# Fitting a helical minibinder to a Pseudomonas DUF1993 protein

A binder for this site must pair with charged and polar side chains, which are costly to take out of water, while covering the nonpolar patches among them. The target is a DUF1993 domain-containing protein from Pseudomonas, and the binder has 64 residues, with two helices facing the site.

Target sequence: MSVYSITIPCFAQMLRALASLLSKGQDSALERGYDPEILLGARLAPDMHDLARQIQYACTQAQEAVQRLTRQPVLLLTPPESLAAAQVLIEHTLAILDAADRAQIEEGAGREIAIELPNGMAFDMTGSEYAVNWAIPQFYFHLVTAYNILRHNGVPLGKADYVQHMFAYLRP

Starting binder sequence: SRELVREYLRLSEEYQAASRRQARADDSKDEAERERAARERAEAARRFHAVDKRLHEFLGDDWK

Predicted structure:
Amino acid sequence: MSVYSITIPCFAQMLRALASLLSKGQDSALERGYDPEILLGARLAPDMHDLARQIQYACTQAQEAVQRLTRQPVLLLTPPESLAAAQVLIEHTLAILDAADRAQIEEGAGREIAIELPNGMAFDMTGSEYAVNWAIPQFYFHLVTAYNILRHNGVPLGKADYVQHMFAYLRP
Amino acid sequence: SRELVREYLRLSEEYQAASRRQARADDSKDEAERERAARERAEAARRFHAVDKRLHEFLGDDWK
């Protein structure tokens, strides 16, 4: 399994799922008679980040995986202020993943990656360790949290929405 | 059934494409474009939600 194959296409397929979850969330809110934009402020607990932040952080992890593994500057994102802005952010992130060069990502597997925190703590990892132990867990944490916020608020979601891509493997 | 899954995937793609067009149009100053995108999304959404309900009923509790 290559670092590219376990990150880039995997993050892309899940971000396409996230876009669909948000579309269903918008329609669920409209059917229930409330402003869909309220969903962006919903959260599972008072001390957890809201949906807008979960979307931002999922996109951040996907973009940073490309940037860190190809030695590009890490760009800062801001939380989307609307569901439309969230869809645009996801689309932009998908474009970055689509443009990522496989050979360049694979060259990053053996390189040193430093994750530096504002409090001065830093994690030193190879690109492979970074992908497996940081990028993947962090991306899925935020993606699944976004799913759960939406489902908690009554959006009609199930696992077919989360892993729609599995239907491509359906036995003939 | 396989026909249900094929229709679901087709309508899901149309729904997502219409949703992307509407999201892009939200930043546009062209009111006609915004209205057209909204109409197309509404129709795509109607079709998708119908097949989505049928698919979830077919898949049952194991997929919840």

All structures here are computer models, and every effect on binding is predicted from them rather than measured. Each variant makes one replacement in the working design, the best binder so far, and is compared with it.

## 1. K64->E

With K64->E, the binder's predicted grip on the target loosens. K64, the last residue of the binder's tail, only grazes target R151 and K159. A carboxylate might seem a good partner for these basic residues, but the variant cannot be placed reliably on the target, and the contacts offer no explanation. K64 stays.

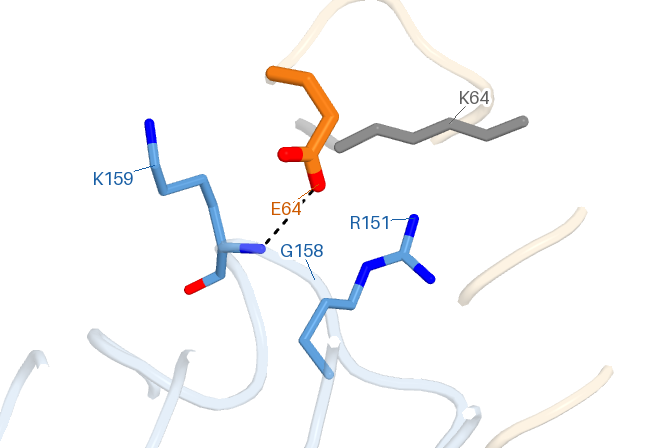
K64->E is shown near target R151, G158 and K159, with the old side chain gray, the new one orange and target residues blue, as in the other close-ups. These views use one predicted model apiece and draw its polar contacts as dashes; the discussion ignores those that don't recur across predictions.

## 2. V5->F

In the model, V5->F looks like a step backward. V5, early in the binder's first helix, rests against target F167 and L170. Phenylalanine is also nonpolar but much larger, and the variant has no well-defined binding position. The ring may be too bulky for this spot, so valine is kept.

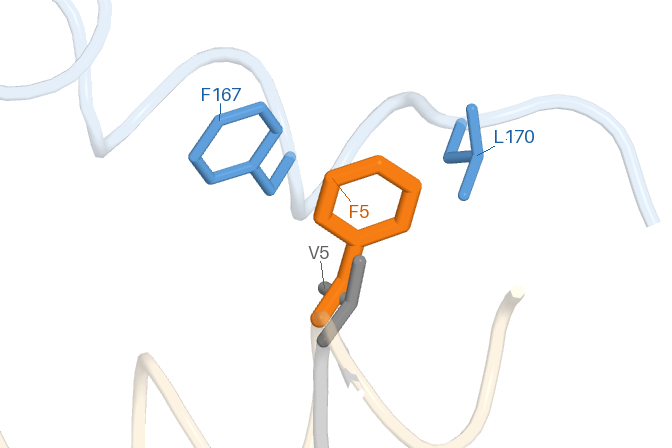
V5->F is shown beside target F167 and L170.

## 3. F48->Y

It would seem that F48->Y leaves predicted affinity where it was. Either ring, projecting from the second helix, lies against target K24, whose hydrocarbon stem suits an aromatic face. The added hydroxyl finds no hydrogen-bond partner on the target. Elsewhere, binder R2 and Q16 lose hydrogen bonds to the backbone of target P172 and S20, respectively, at no evident net cost. F48 remains.

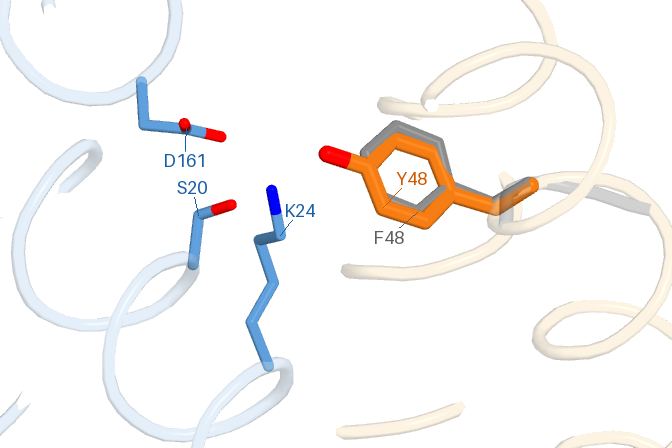
F48->Y is shown with target S20, K24 and D161.

## 4. Y8->V

Y8->V likely makes a looser binder than the working design. From the first helix, Y8 hydrogen-bonds to target Q164 and nestles against both Q164 and F167. Valine has neither the reach nor the hydroxyl, and the model settles on no dependable arrangement. Either loss could be responsible, and tyrosine stays.

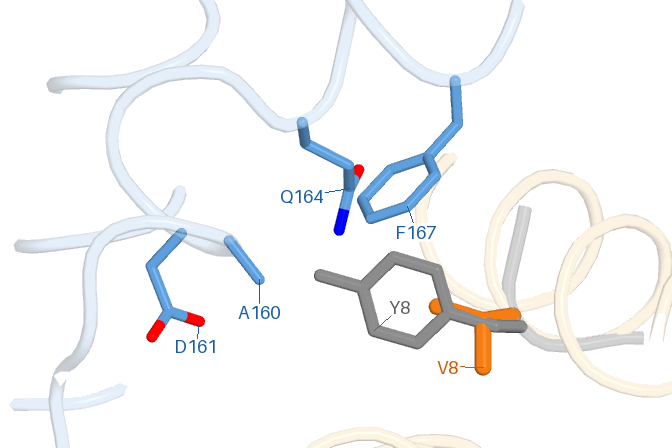
Y8->V is shown with target A160, D161, Q164 and F167.

## 5. R20->Y

Computed affinity after R20->Y stands level with that of the working design. R20, in the first helix, just brushes target E91, whereas tyrosine leans on both V88 and E91. Meanwhile, binder R24 loses its salt bridge to E91. The new packing and the lost charge pair may cancel, and the replacement is not adopted.

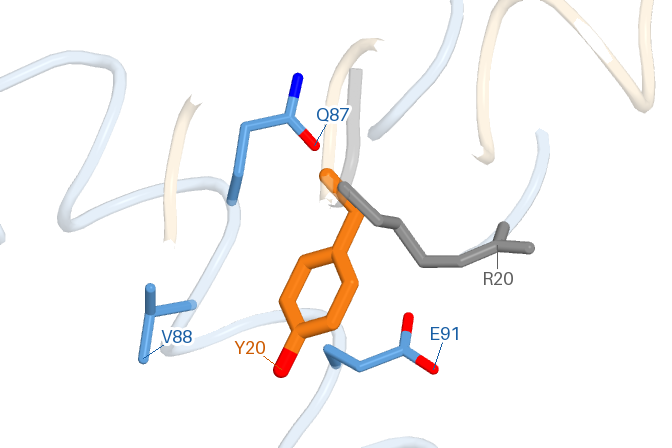
R20->Y is shown near target Q87, V88 and E91.

## 6. D52->Y

The modelled grip of the D52->Y variant loosens sharply. D52, in the second helix, forms a salt bridge with target K24, though it also sits near the like charge of target D161. Tyrosine removes both attraction and repulsion, and no credible docking emerges. The salt bridge may outweigh the repulsion, or the ring may simply not fit. Aspartate is retained.

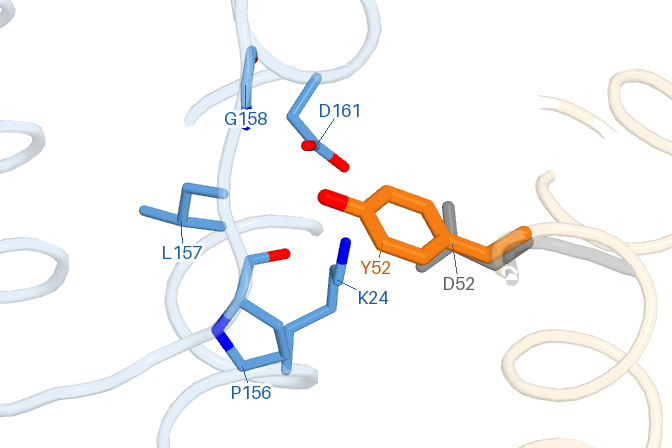
D52->Y is shown with the variant laid onto the earlier design's pose, near target K24, P156, L157, G158 and D161.

## 7. Y15->F

By prediction, Y15->F looks like a setback. Y15, midway along the first helix, lies against target S23 and hydrogen-bonds to target D27 and to the backbone of S23 and K24. Phenylalanine keeps the ring without the hydroxyl, and its placement on the target is uncertain. This polar corner probably needs a side chain that can hydrogen-bond. Y15 stays.

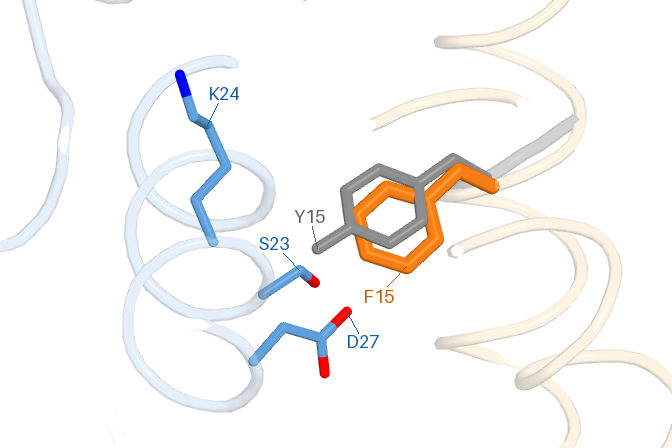
Y15->F is shown beside target S23, K24 and D27.

## 8. Y15->H

Y15->H appears to leave computed affinity about unchanged. Histidine gives up the backbone hydrogen bonds but still touches target S23 and bonds to target D27, while binder R41 gains contact with target Q26. Taken with the phenylalanine variant, this suggests that a polar ring able to engage target D27 is enough. With nothing gained overall, tyrosine is kept.

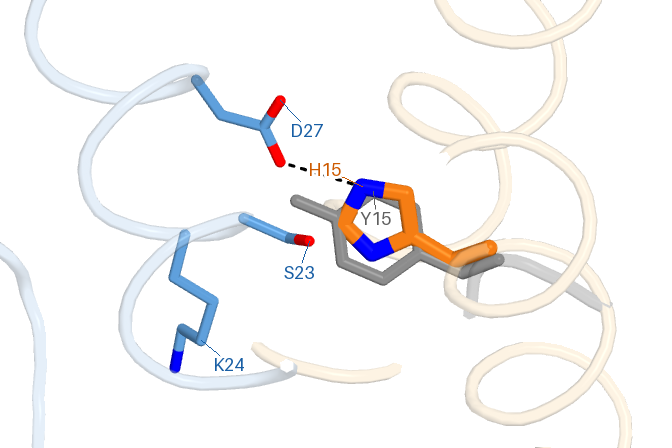
Y15->H is shown beside target S23, K24 and D27.

## 9. S19->T

S19->T is predicted to make a tighter binder. Binder S19, a helical turn beyond Y15, hydrogen-bonds to target S23. Threonine preserves that bond and also reaches target Q87, plausibly through its extra methyl group. Binder R20 now rests on target E91, while R2 and Q16 lose their bonds to the backbone of target P172 and S20. The benefit probably comes from adding packing while keeping the hydroxyl. T19 enters the working design.

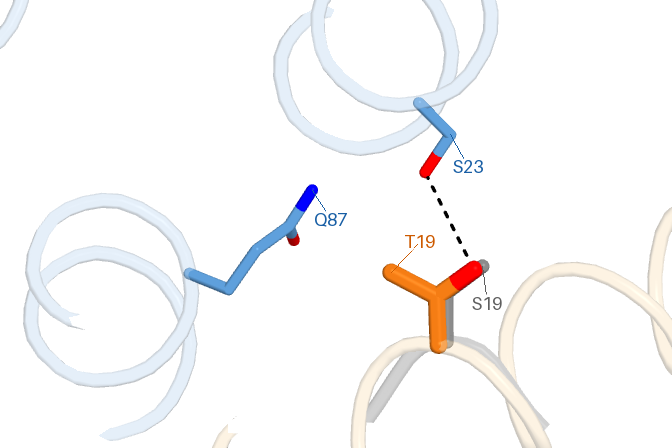
S19->T is shown with target S23 and Q87.

## 10. Q16->M

Predicted affinity after Q16->M stands far above that of the working design. With T19 in place, Q16 in the first helix touches target S20 and hydrogen-bonds to target S23. Methionine gives up that bond and lies across target A19, S20 and S23, while binder Y15 and R41 gain hydrogen bonds to the S23 side chain. A flexible nonpolar chain probably covers these small residues better, and is cheaper to bury than an amide. M16 is carried forward with T19.

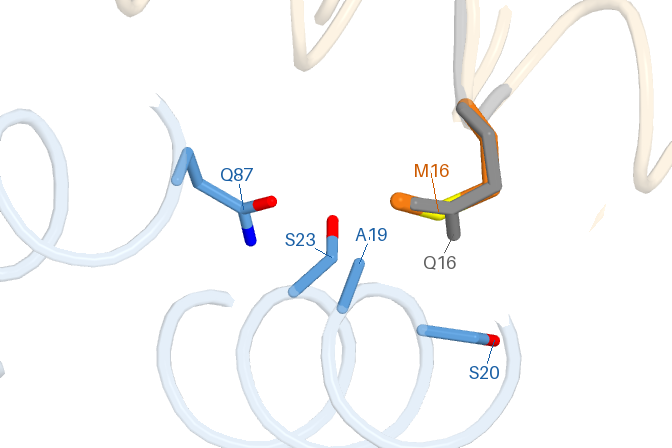
Q16->M is shown with target A19, S20, S23 and Q87.

## 11. D27->T

The computed grip of the D27->T variant neither tightens nor loosens. This is the binder's own D27, in the loop after the first helix. Neither aspartate nor threonine keeps up any contact with the target, which is presumably why removing the charge matters little. The working design is unchanged.

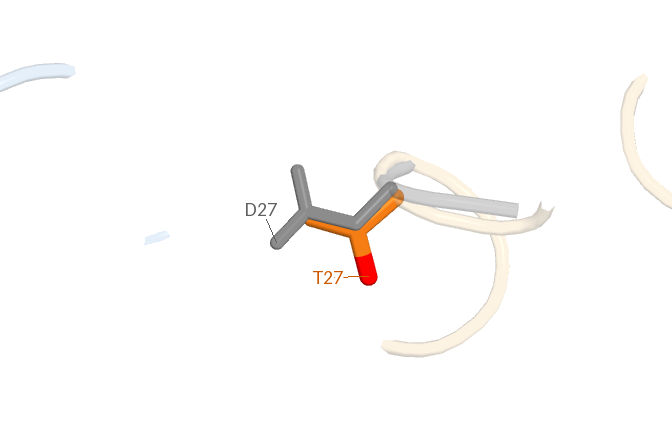
D27->T is shown with no target residue close enough to be drawn.

## 12. W63->F

In the model, W63->F looks like a wash. Both residues, in the binder's tail, fit against target K159 and A160 and make a backbone-to-backbone hydrogen bond with K159. That bond needs no particular side chain, and the smaller ring seems to supply enough packing. W63 remains.

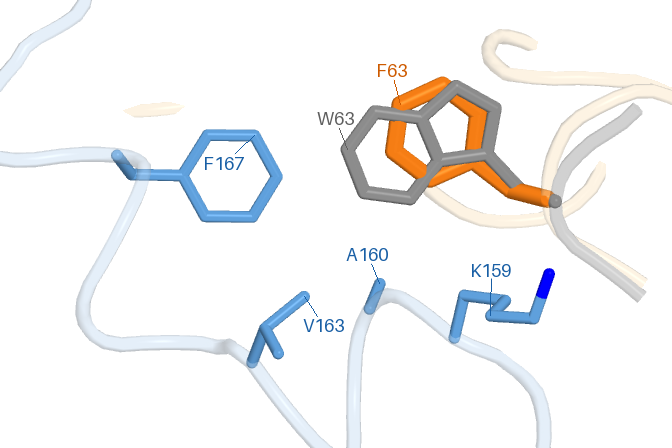
W63->F is shown with target K159, A160, V163 and F167.

## 13. A23->G

It would seem that A23->G leaves predicted affinity much lower. Binder A23, late in the first helix, tucks against target A84 and Q87, while glycine makes no lasting contact. Other binder residues suffer too: T19 leaves target Q87, D26 leaves target A84, and R41 loses its bond to the backbone of target S23. Removing the methyl probably costs a close fit, and glycine's flexibility may also unsettle the helix. Alanine stays.

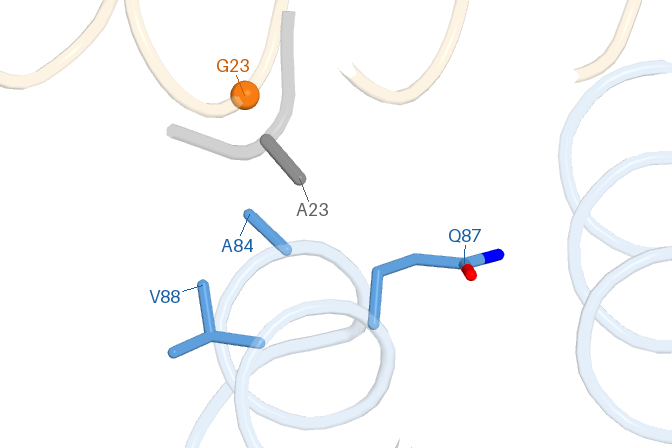
A23->G is shown beside target A84, Q87 and V88.

## 14. L9->Q

L9->Q likely makes the binder neither tighter nor looser. L9, in the first helix, sits against target Q164 and F167, whereas glutamine only skims target F167 and A168. Binder Y8 and S12 also lose their hydrogen bonds to Q164, and Y8 no longer leans on it. The contacts do not explain why these losses cost so little. Leucine is kept.

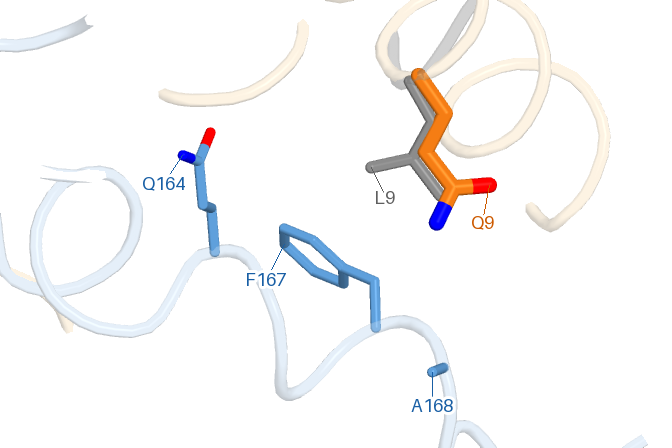
L9->Q is shown with target Q164, F167 and A168.

## 15. K64->V

Modelled affinity after K64->V stands level with that of the working design. Like lysine, valine at the binder's tip makes only glancing contact with target R151 and K159, and it also brushes G158. The positive charge appears dispensable, and a nonpolar group finds little to cover. The replacement is not taken up.

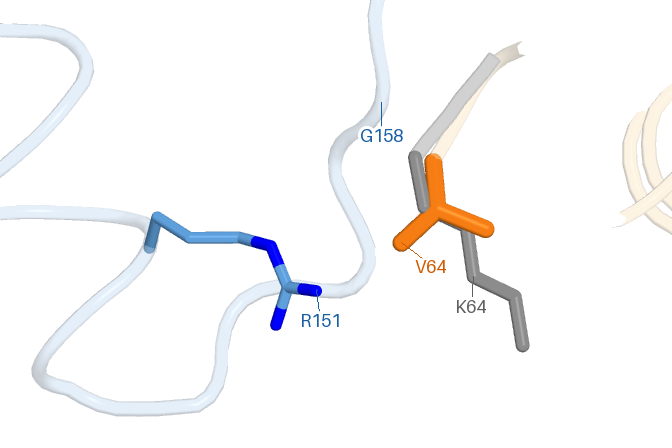
K64->V is shown near target R151 and G158.

## 16. K64->N

With K64->N, the predicted grip neither tightens nor loosens. Asparagine grazes target R151, G158 and K159, just as valine does. Basic, nonpolar and neutral polar residues thus fare alike at this terminus. Only glutamate does worse, for unclear reasons and in a binder without T19 and M16. Lysine remains.

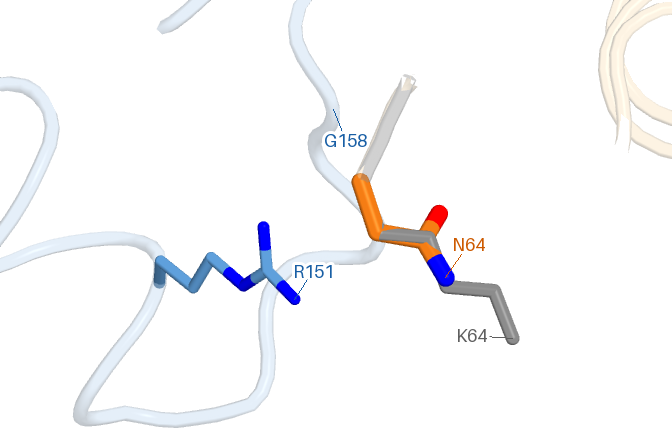
K64->N is shown near target R151 and G158.

## 17. F48->L

F48->L looks like a step backward for predicted binding. Phenylalanine lies along target K24, which leucine scarcely reaches. Binder H49 loses its hydrogen bond and packing with target D27, and Y8 leaves target F167 while gaining a bond to K24. New contacts of binder Y15 with target D27 and of T19 with target S23 evidently do not compensate. Since tyrosine is tolerated here, a broad aromatic face is probably what suits K24. F48 stays.

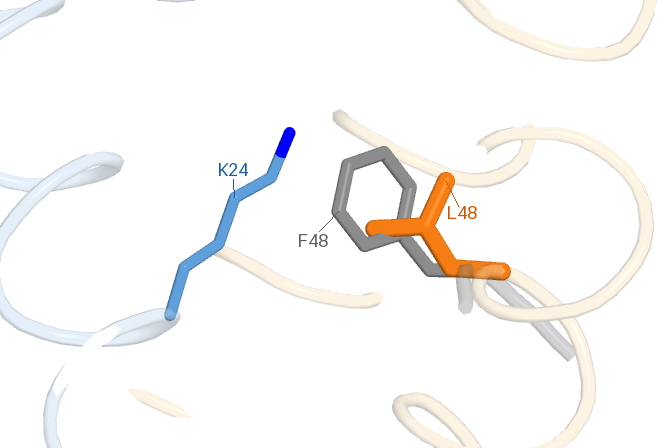
F48->L is shown beside target K24.

The best design overall carries S19->T and Q16->M. It is predicted to bind far better than the starting binder, and its interface is modelled with confidence.

Final binder sequence: SRELVREYLRLSEEYMAATRRQARADDSKDEAERERAARERAEAARRFHAVDKRLHEFLGDDWK

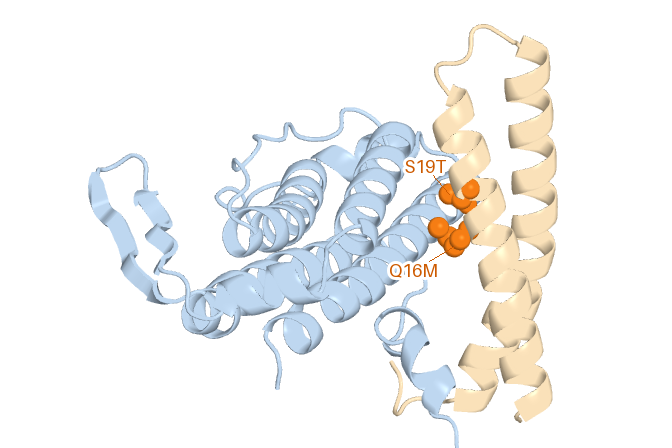
The whole final complex is shown with the target pale blue, the binder pale orange and the side chains that differ from the start as orange spheres.

## What this target wants from a binder

The predictions favor a close fit between the binder's first helix and the patch formed by target A19, S20, S23, A84 and Q87. Methionine at binder position 16 supplies flexible nonpolar cover, threonine at 19 combines a hydrogen bond with packing, and alanine at 23 fits against the target where glycine falls short.

Around target K24 and D27, they favor a hydrogen-bonding ring at binder position 15, either tyrosine or histidine, an aromatic ring at 48 and aspartate at 52. Near target F167, the compact V5 and the long, hydroxyl-bearing Y8 are worth preserving. Binder R24, R41, H49 and H56 add polar links in the final model, but their individual value is untested.

Binder positions 9, 20, 27 and 63 accept the replacements tried with little predicted change, and 64 accepts uncharged ones. The predictions argue most strongly against glycine at 23 and tyrosine at 52, and also against phenylalanine at 5 or 15, valine at 8, leucine at 48 and glutamate at 64.